Interviewer: This site on an SH3b domain-containing protein from Gammaproteobacteria mixes acidic and basic side chains with exposed hydrophobic ones. A binder has to cover the greasy parts without leaving buried charges unpaired.

The target is: MMVKLKYMKTLLSIALFCSVAPLLHAEDCVKLEEKAEQKEVQIIPRWGMKVIAPTRVYFHSAPSNACKIRDLFMIKTDHITAYSTYDDGQEQWVSIMYFSKRLGDTVQGWSKLKDFEYTGTMSGL

The starting nanobody is: QLQLVESGGGLVQAGGSMRLSCAASRNVYGLSVGWHRQAPGKQRELVAKIFGSITYDADSVKGRFTISRDNTKNTVYLQMNSLKVEDTAVYYCAARPRKTRRQYWGQGTQVTVSS

Folding the sequences together gives this model.
């Protein structure tokens, strides 16, 4: 009379959500930017702000990490003008304008609001 | 103030090529600039877009149309190759500067592709 009972069937691996074939391409960012422009909250009159993040702060073509523009960025103490915000459900994005000495011209786009500090209300323009 | 002026449209045979120009009154490197088209009886559609070094082409023109920019001339181009009759439309360039809080359009240029 023998009984054997030692089986562990704990090889149940976790079902990973391979949630994203990240085939986010420019078309998805174009549609998101159109949506953001329809739903953004205007800042009137616009704000002056400065970069406070310790690392590069990138421009985005739309308010999403997937829409980063890798050749367009700001660094700590750079000053910007903020025009609107967009809430993506996780955090606040800000639509900004920045004069780039490197480019000799203005750049506009989206960045995360948390990377900036308010410096004052800007008149006109 | 942003002004956009299109040129380069006209009549072309199917399979041909044509280059549209959009002259801007200011440098537009840091501004998203798009080419749109509207065929008779259809809604205006985005065809191509450029922002910094990033470009977009709609699926209907992918591999045939190329958007580019010459920053020294403040000009955005649409090179259209392997033209089809379905490409017949008025072509517009557009941009939305944040300073004015509105989108600006050019006057449009007619492209007609004959078979």
């Amino acid at each position: 009379m023998m009984v054997k009972l030692k089986y562990m069937k704990t090889l149940l691996s976790i079902a990973l959500f391979c949630s994203v074939a990240p085939l986010l391409h420019a078309e998805d960012c174009v549609k998101l930017e159109e949506k953001a422009e329809q739903k953004e909250v205007q800042i009137i009159p616009r704000w002056g702000m400065k970069v406070i993040a310790p690392t590069r702060v990138y421009f985005h073509s739309a308010p999403s990490n997937a829409c980063k523009i890798r050749d367009l960025f700001m660094i700590k103490t750079d000053h910007i003008t903020a025009y609107s915000t967009y809430d993506d459900g996780q955090e606040q994005w800000v639509s900004i304008m920045y004069f780039s000495k490197r480019l000799g011209d203005t750049v506009q786009g989206w960045s995360k609001l948390k990377d900036f500090e308010y410096t004052g209300t800007m008149s006109g323009l | 103030q942003l002004q956009l002026v299109e040129s380069g449209g006209g009549l072309v045979q199917a399979g041909g090529s044509m280059r549209l120009s959009c002259a801007a009154s200011r440098n537009v490197y840091g501004l998203s600039v798009g080419w749109h088209r509207q065929a008779p009886g259809k809604q205006r559609e985005l065809v191509a877009k450029i922002f910094g070094s990033i470009t977009y082409d709609a699926d209907s023109v992918k591999g045939r149309f190329t958007i580019s920019r010459d920053n020294t001339k403040n000009t955005v181009y649409l090179q259209m190759n392997s033209l089809k009759v379905e490409d017949t439309a008025v072509y517009y360039c557009a941009a939305r500067p944040r300073k004015t809080r509105r989108q600006y359009w050019g006057q449009g240029t007619q492209v007609t592709v004959s078979s």

How are changes judged?

Designer: Every shift in binding, like every structure here, is computed and not measured. Each trial modifies the incumbent, the best design so far, and is compared with it. Numbering runs sequentially along each chain and follows no antibody scheme.

Interviewer: The first trial is T to L at position 100, in CDR3, where the threonine has no lasting contact with the target. What happens?

Designer: The change is predicted to impair binding and is dropped. The model cannot place this variant reliably, so contacts offer no explanation.

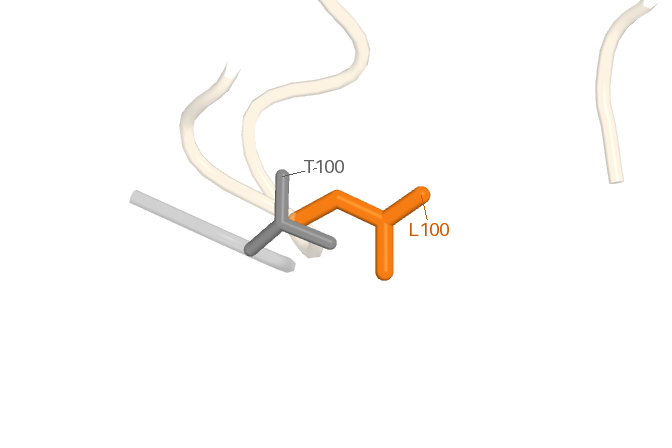
T to L at position 100, with the old side chain gray and the new one orange; target residues, blue in close-ups, are too distant to appear here. Throughout, dashed lines are the polar contacts of just the one model drawn; the discussion ignores those that don't recur across predictions.

Interviewer: What about S to I at position 53, in CDR2? The serine hydrogen-bonds to the target's D71.

Designer: It comes out behind in the prediction, and the serine stays. No dependable binding arrangement emerges, but isoleucine's side chain cannot hydrogen-bond and may suit this polar spot poorly.

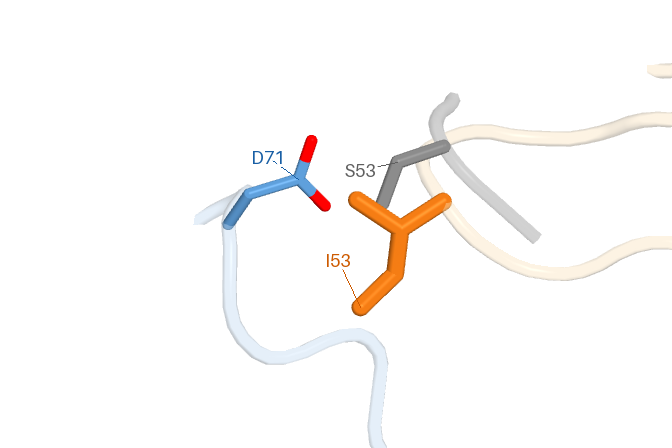
S to I at position 53, with the variant laid onto the earlier design's pose, beside target D71.

Interviewer: And P to I at position 97, in CDR3? The proline only grazes the target's Q108.

Designer: Computed binding goes up, making this the incumbent. Isoleucine also just brushes Q108, and the binder's R96 loses a salt bridge to target E40, so the contacts don't explain the gain. Removing proline's ring may let the loop settle differently.

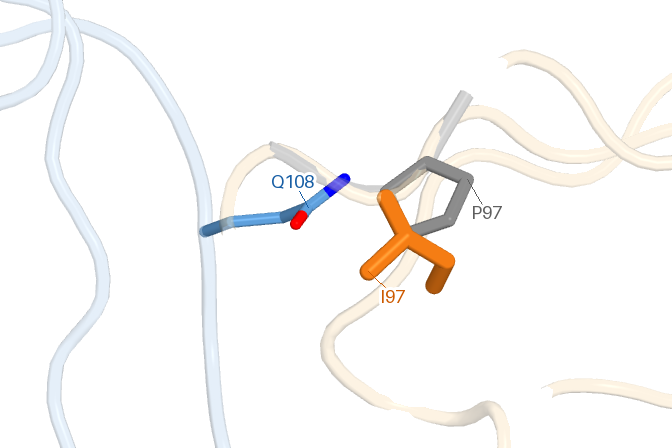
P to I at position 97, with target Q108.

Interviewer: Next come Y to R at position 29, in CDR1, and S to D at position 53. Both old residues hydrogen-bond to the target's D71, and the tyrosine also rests against its L72 and L103.

Designer: The pair is predicted to improve binding, and both are kept. The binder's R29 forms a salt bridge with target D71 and touches L103, while its D53 pairs with target R70. Its R96 also regains the bridge to E40. The new charge pairs may outweigh the repulsion of R29 by target R102 and of D53 by target D71, but neither change can be credited alone.

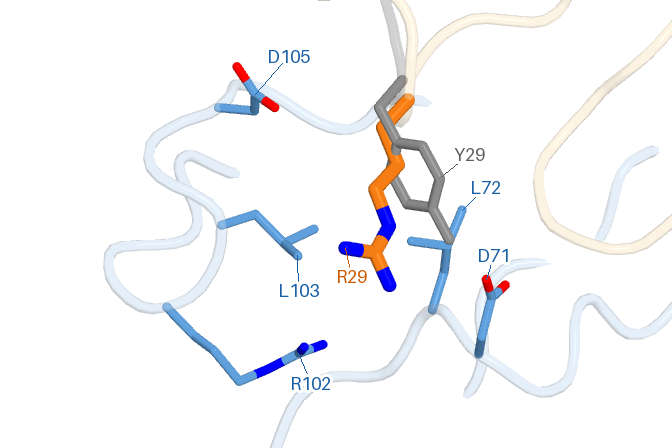
Y to R at position 29, with target D71, L72, R102, L103 and D105.

Interviewer: With that arginine bridging to target D71 and touching L103, what does R to W at position 29 do?

Designer: The variant is less likely to bind, by the model, so arginine remains. Tryptophan lies against both residues without a salt bridge, and the binder's R101 loses a hydrogen bond to the backbone of target Y83. The large ring system may fit awkwardly.

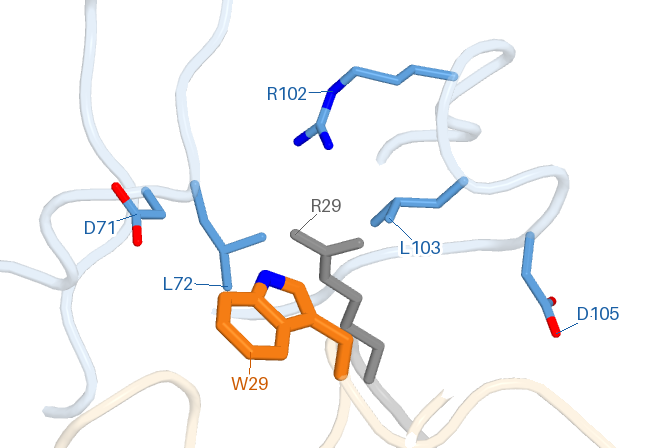
R to W at position 29, with target D71, L72, R102, L103 and D105.

Interviewer: And R to I at position 29, starting from the same contacts?

Designer: Computed binding is about level, and the incumbent stands. Isoleucine keeps only the contact with target L103. Elsewhere, the binder's R26 gains a hydrogen bond to the target's backbone and its R101 loses one. The salt bridge appears dispensable, which suggests that tryptophan's problem is its bulk or shape.

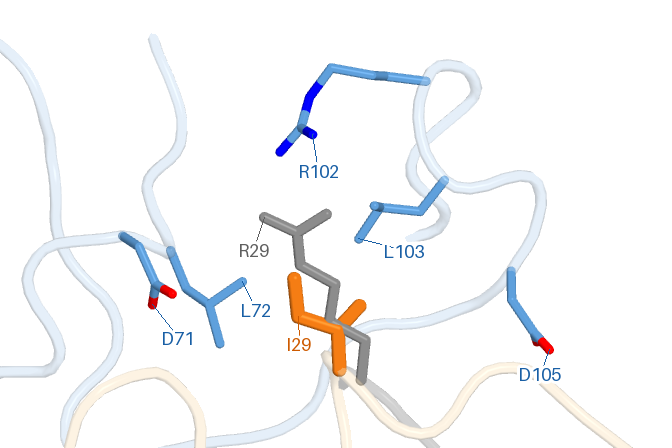
R to I at position 29, with target D71, L72, R102, L103 and D105.

Interviewer: Now take G to N at position 30 with R to Y at position 98. The glycine shares a backbone hydrogen bond with target Q108. The arginine bridges to the target's E37 and E40, hydrogen-bonds to S95 and Q108, and lies against Y83 and M97.

Designer: Computed binding goes down sharply, and both are discarded. The model finds no convincing placement. Removing a well-connected positive charge from beside two glutamates is a plausible cause, though the asparagine could contribute too.

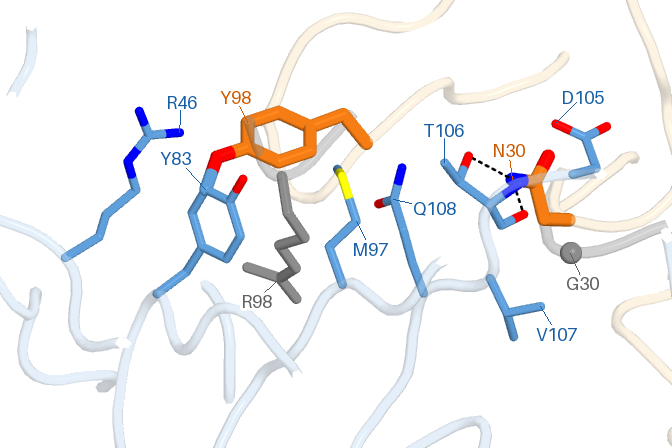
R to Y at position 98 and G to N at position 30, with target R46, Y83, M97 and D105 through Q108.

Interviewer: How about G to V at position 30, K to P at position 99 and Q to T at position 103? The glycine has that backbone bond, the lysine leans on target Y83 and M97, and the glutamine has no regular partner.

Designer: Together they come out ahead in the prediction and enter the incumbent. The valine gives up the Q108 bond but nestles against target L103, D105, T106 and V107. The proline meets target R46, Y83 and M97, while the threonine stays unengaged. The binder's R26 and N27 gain hydrogen bonds to the target's backbone, and its framework R69 pairs with target D71, though some other contacts go. Fuller packing and a stiffer CDR3 may help, but their effects cannot be separated.

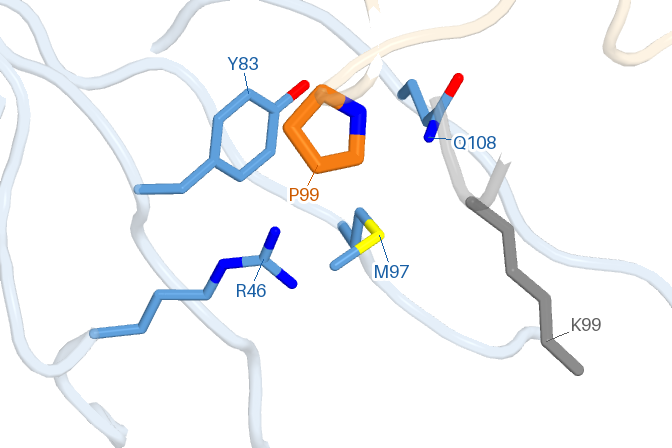
K to P at position 99, with the old binder laid onto the new pose, among target R46, Y83, M97 and Q108.

Interviewer: Then V to L at position 30, with R to N at position 101? The valine sits as you describe, and the arginine bridges to target E40 and hydrogen-bonds to the backbone of E37.

Designer: This combination is predicted to impair binding and is set aside. Leucine keeps most of valine's contacts, but asparagine hardly reaches E37, and the binder's R26 and N27 lose their new hydrogen bonds. The longer leucine may displace CDR1, the lost charge pair may matter, or both.

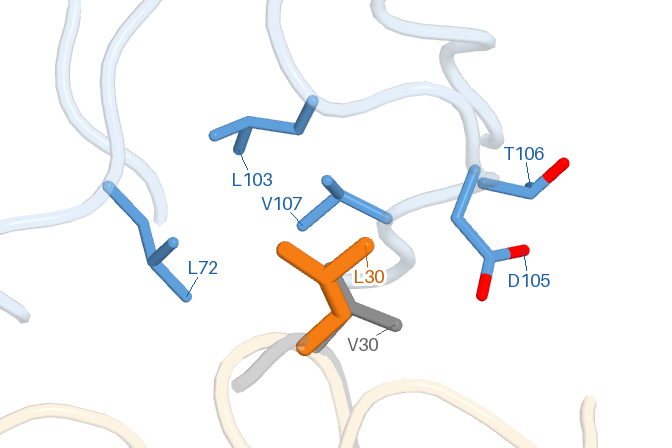
V to L at position 30, with target L72, L103, D105, T106 and V107.

Interviewer: T to L at position 100 comes up again, with the threonine still lacking a stable contact. How does it fare?

Designer: This design is more likely to bind, by the model, and becomes the incumbent. Leucine settles against target Y83 and M97, probably covering hydrophobic surface, while several other contacts shift. The same change falls behind in the starting design, so the intervening changes, perhaps the binder's nearby I97 and P99, seem to position the loop to use it.

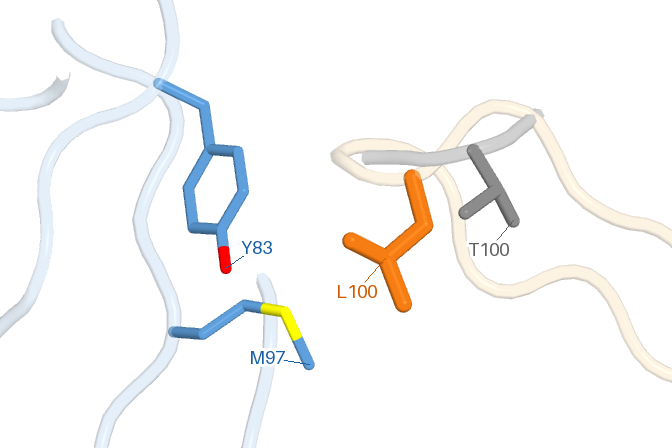
T to L at position 100, with target Y83 and M97.

Interviewer: What of R to S at position 96? The arginine forms a salt bridge with target E37, and its backbone hydrogen-bonds to Q108.

Designer: The prediction hardly moves, and arginine is retained. Serine preserves the backbone bond. The bridge may be redundant because the binder's R98 also pairs with E37.

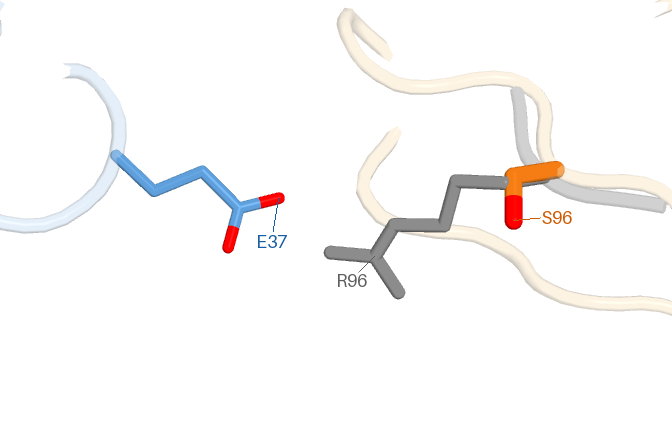
R to S at position 96, with target E37.

Interviewer: And S to N at position 32, in CDR1, where the serine skims target Q108?

Designer: It roughly ties in the prediction and is not adopted. Asparagine adds a hydrogen bond to target E33, which may only repay the cost of parting both groups from water.

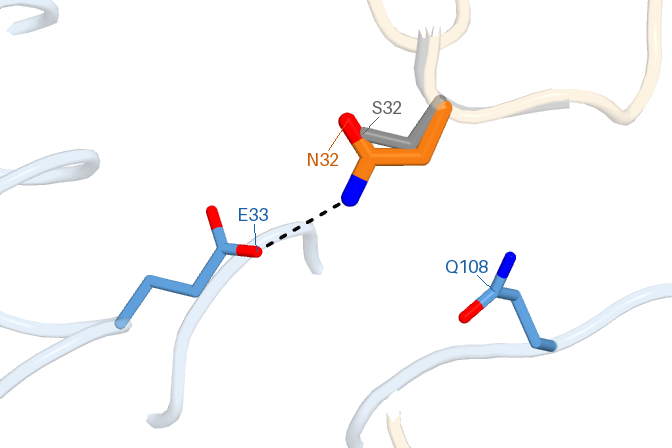
S to N at position 32, with target E33 and Q108.

Interviewer: What happens with Y to I at position 56, in CDR2? The tyrosine lies against E27 and V30 on a target helix.

Designer: Computed binding goes down, so tyrosine stays. Isoleucine touches both residues plus target A26, but the binder's R69 loses its bridge to target D71. A flat ring may seat the binder on this helix better than a branched chain does.

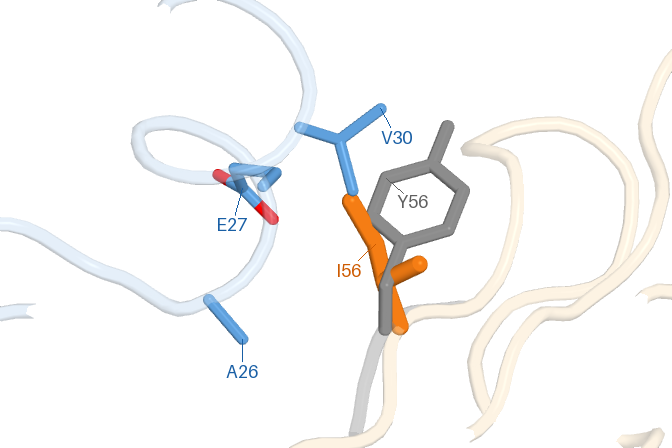
Y to I at position 56, with target A26, E27 and V30.

Interviewer: Consider R to F at position 29 together with S to N at position 32. The arginine now touches target L103 and sits near R102, and the serine still skims Q108.

Designer: Predicted binding is essentially unchanged, and the incumbent holds. Phenylalanine contacts target D71, L72 and L103, asparagine again bonds to E33, and the binder's R69 loses its bridge. Since the asparagine alone is neutral, position 29 seems to tolerate a ring smaller than tryptophan's.

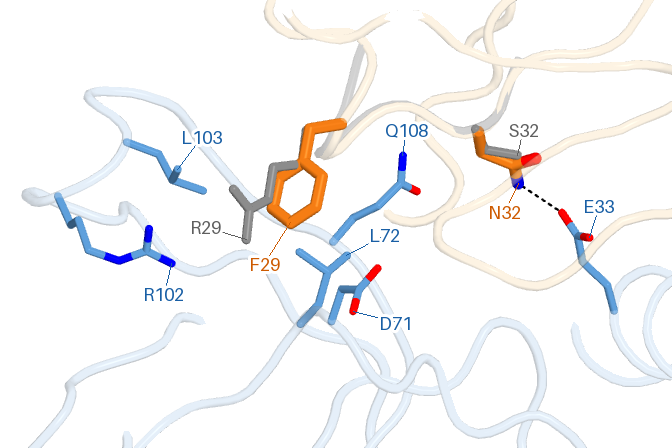
R to F at position 29 and S to N at position 32, with target E33, D71, L72, R102, L103 and Q108.

Interviewer: What about I to H at position 54, T to Y at position 55 and I to K at position 97? In that order, the old residues rest on target C67 and K68, graze A26, and touch M97.

Designer: The set comes out behind in the prediction and is dropped. Histidine hydrogen-bonds to target S61 and the backbone of K68, and tyrosine pairs backbones with target L24 and A26. But lysine scarcely meets M97, and the binder's R26 and R69 lose their links to target T106 and D71. The added CDR2 contacts may not make up for those losses, though no single change can be blamed.

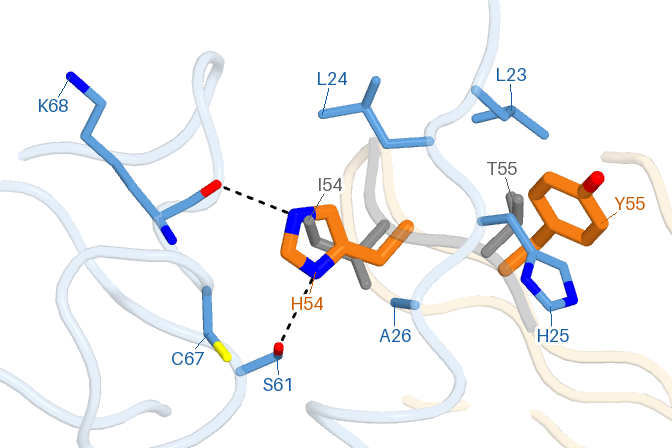
I to H at position 54 and T to Y at position 55, with target L23 through A26, S61, C67 and K68.

Interviewer: And D to Y at position 53 with R to E at position 101? The aspartate lies against target I69 and R70, bonding to the latter's backbone. The arginine still holds target E40 and the backbone of E37.

Designer: The variant is far less likely to bind, by the model, and neither change is kept. Its placement is too uncertain to read contacts from. Glutamate would probably repel target E40, and tyrosine may crowd the loop around R70.

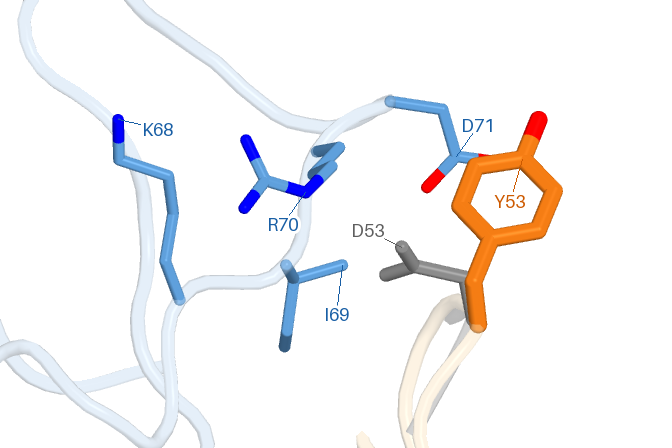
D to Y at position 53, with the variant laid onto the earlier design's pose, beside target K68, I69, R70 and D71.

Interviewer: Which design is best overall?

Designer: The incumbent carrying R29, V30, D53, I97, P99, L100 and T103. It comes out far ahead of the start in the prediction, with a confidently modelled interface.

Its sequence is: QLQLVESGGGLVQAGGSMRLSCAASRNVRVLSVGWHRQAPGKQRELVAKIFGDITYDADSVKGRFTISRDNTKNTVYLQMNSLKVEDTAVYYCAARIRPLRRTYWGQGTQVTVSS

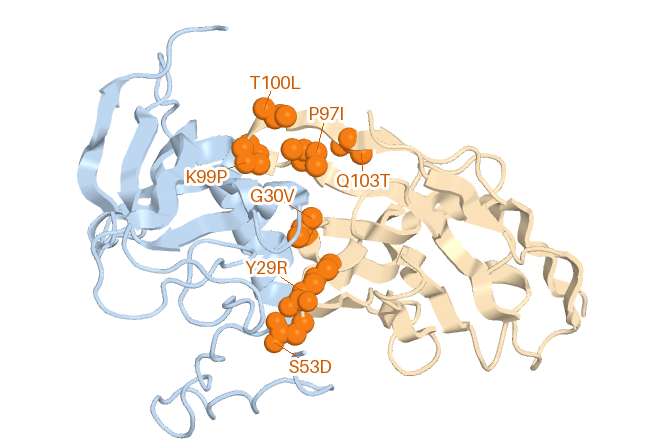
The whole final complex, with the target pale blue, the binder pale orange and side chains that differ from the start as orange spheres.

Interviewer: So what does this target want from a binder?

Designer: The predictions favor positive charges facing the target's E33, E37 and E40, supplied by the binder's K49, R98 and R101, although none is tested alone. They favor nonpolar side chains at binder positions 97, 99 and 100 over target Y83 and M97, with leucine at 100 depending on its surroundings.

In CDR1, the favored design has a compact valine at 30 against the target strand bearing D105 and V107, with hydrogen bonds from binder R26 and N27 alongside. In CDR2, it has a small polar residue at 53 beside target R70, phenylalanine at 51 against I69, and tyrosine at 56 on the helix. Binder positions 29, 32 and 96 allow some variety.

The predictions disfavor tryptophan at 29, isoleucine at 53 or 56, and the combinations that remove arginine from 98 or 101. Extra contacts alone do not ensure better computed binding, especially when existing ones are lost in exchange.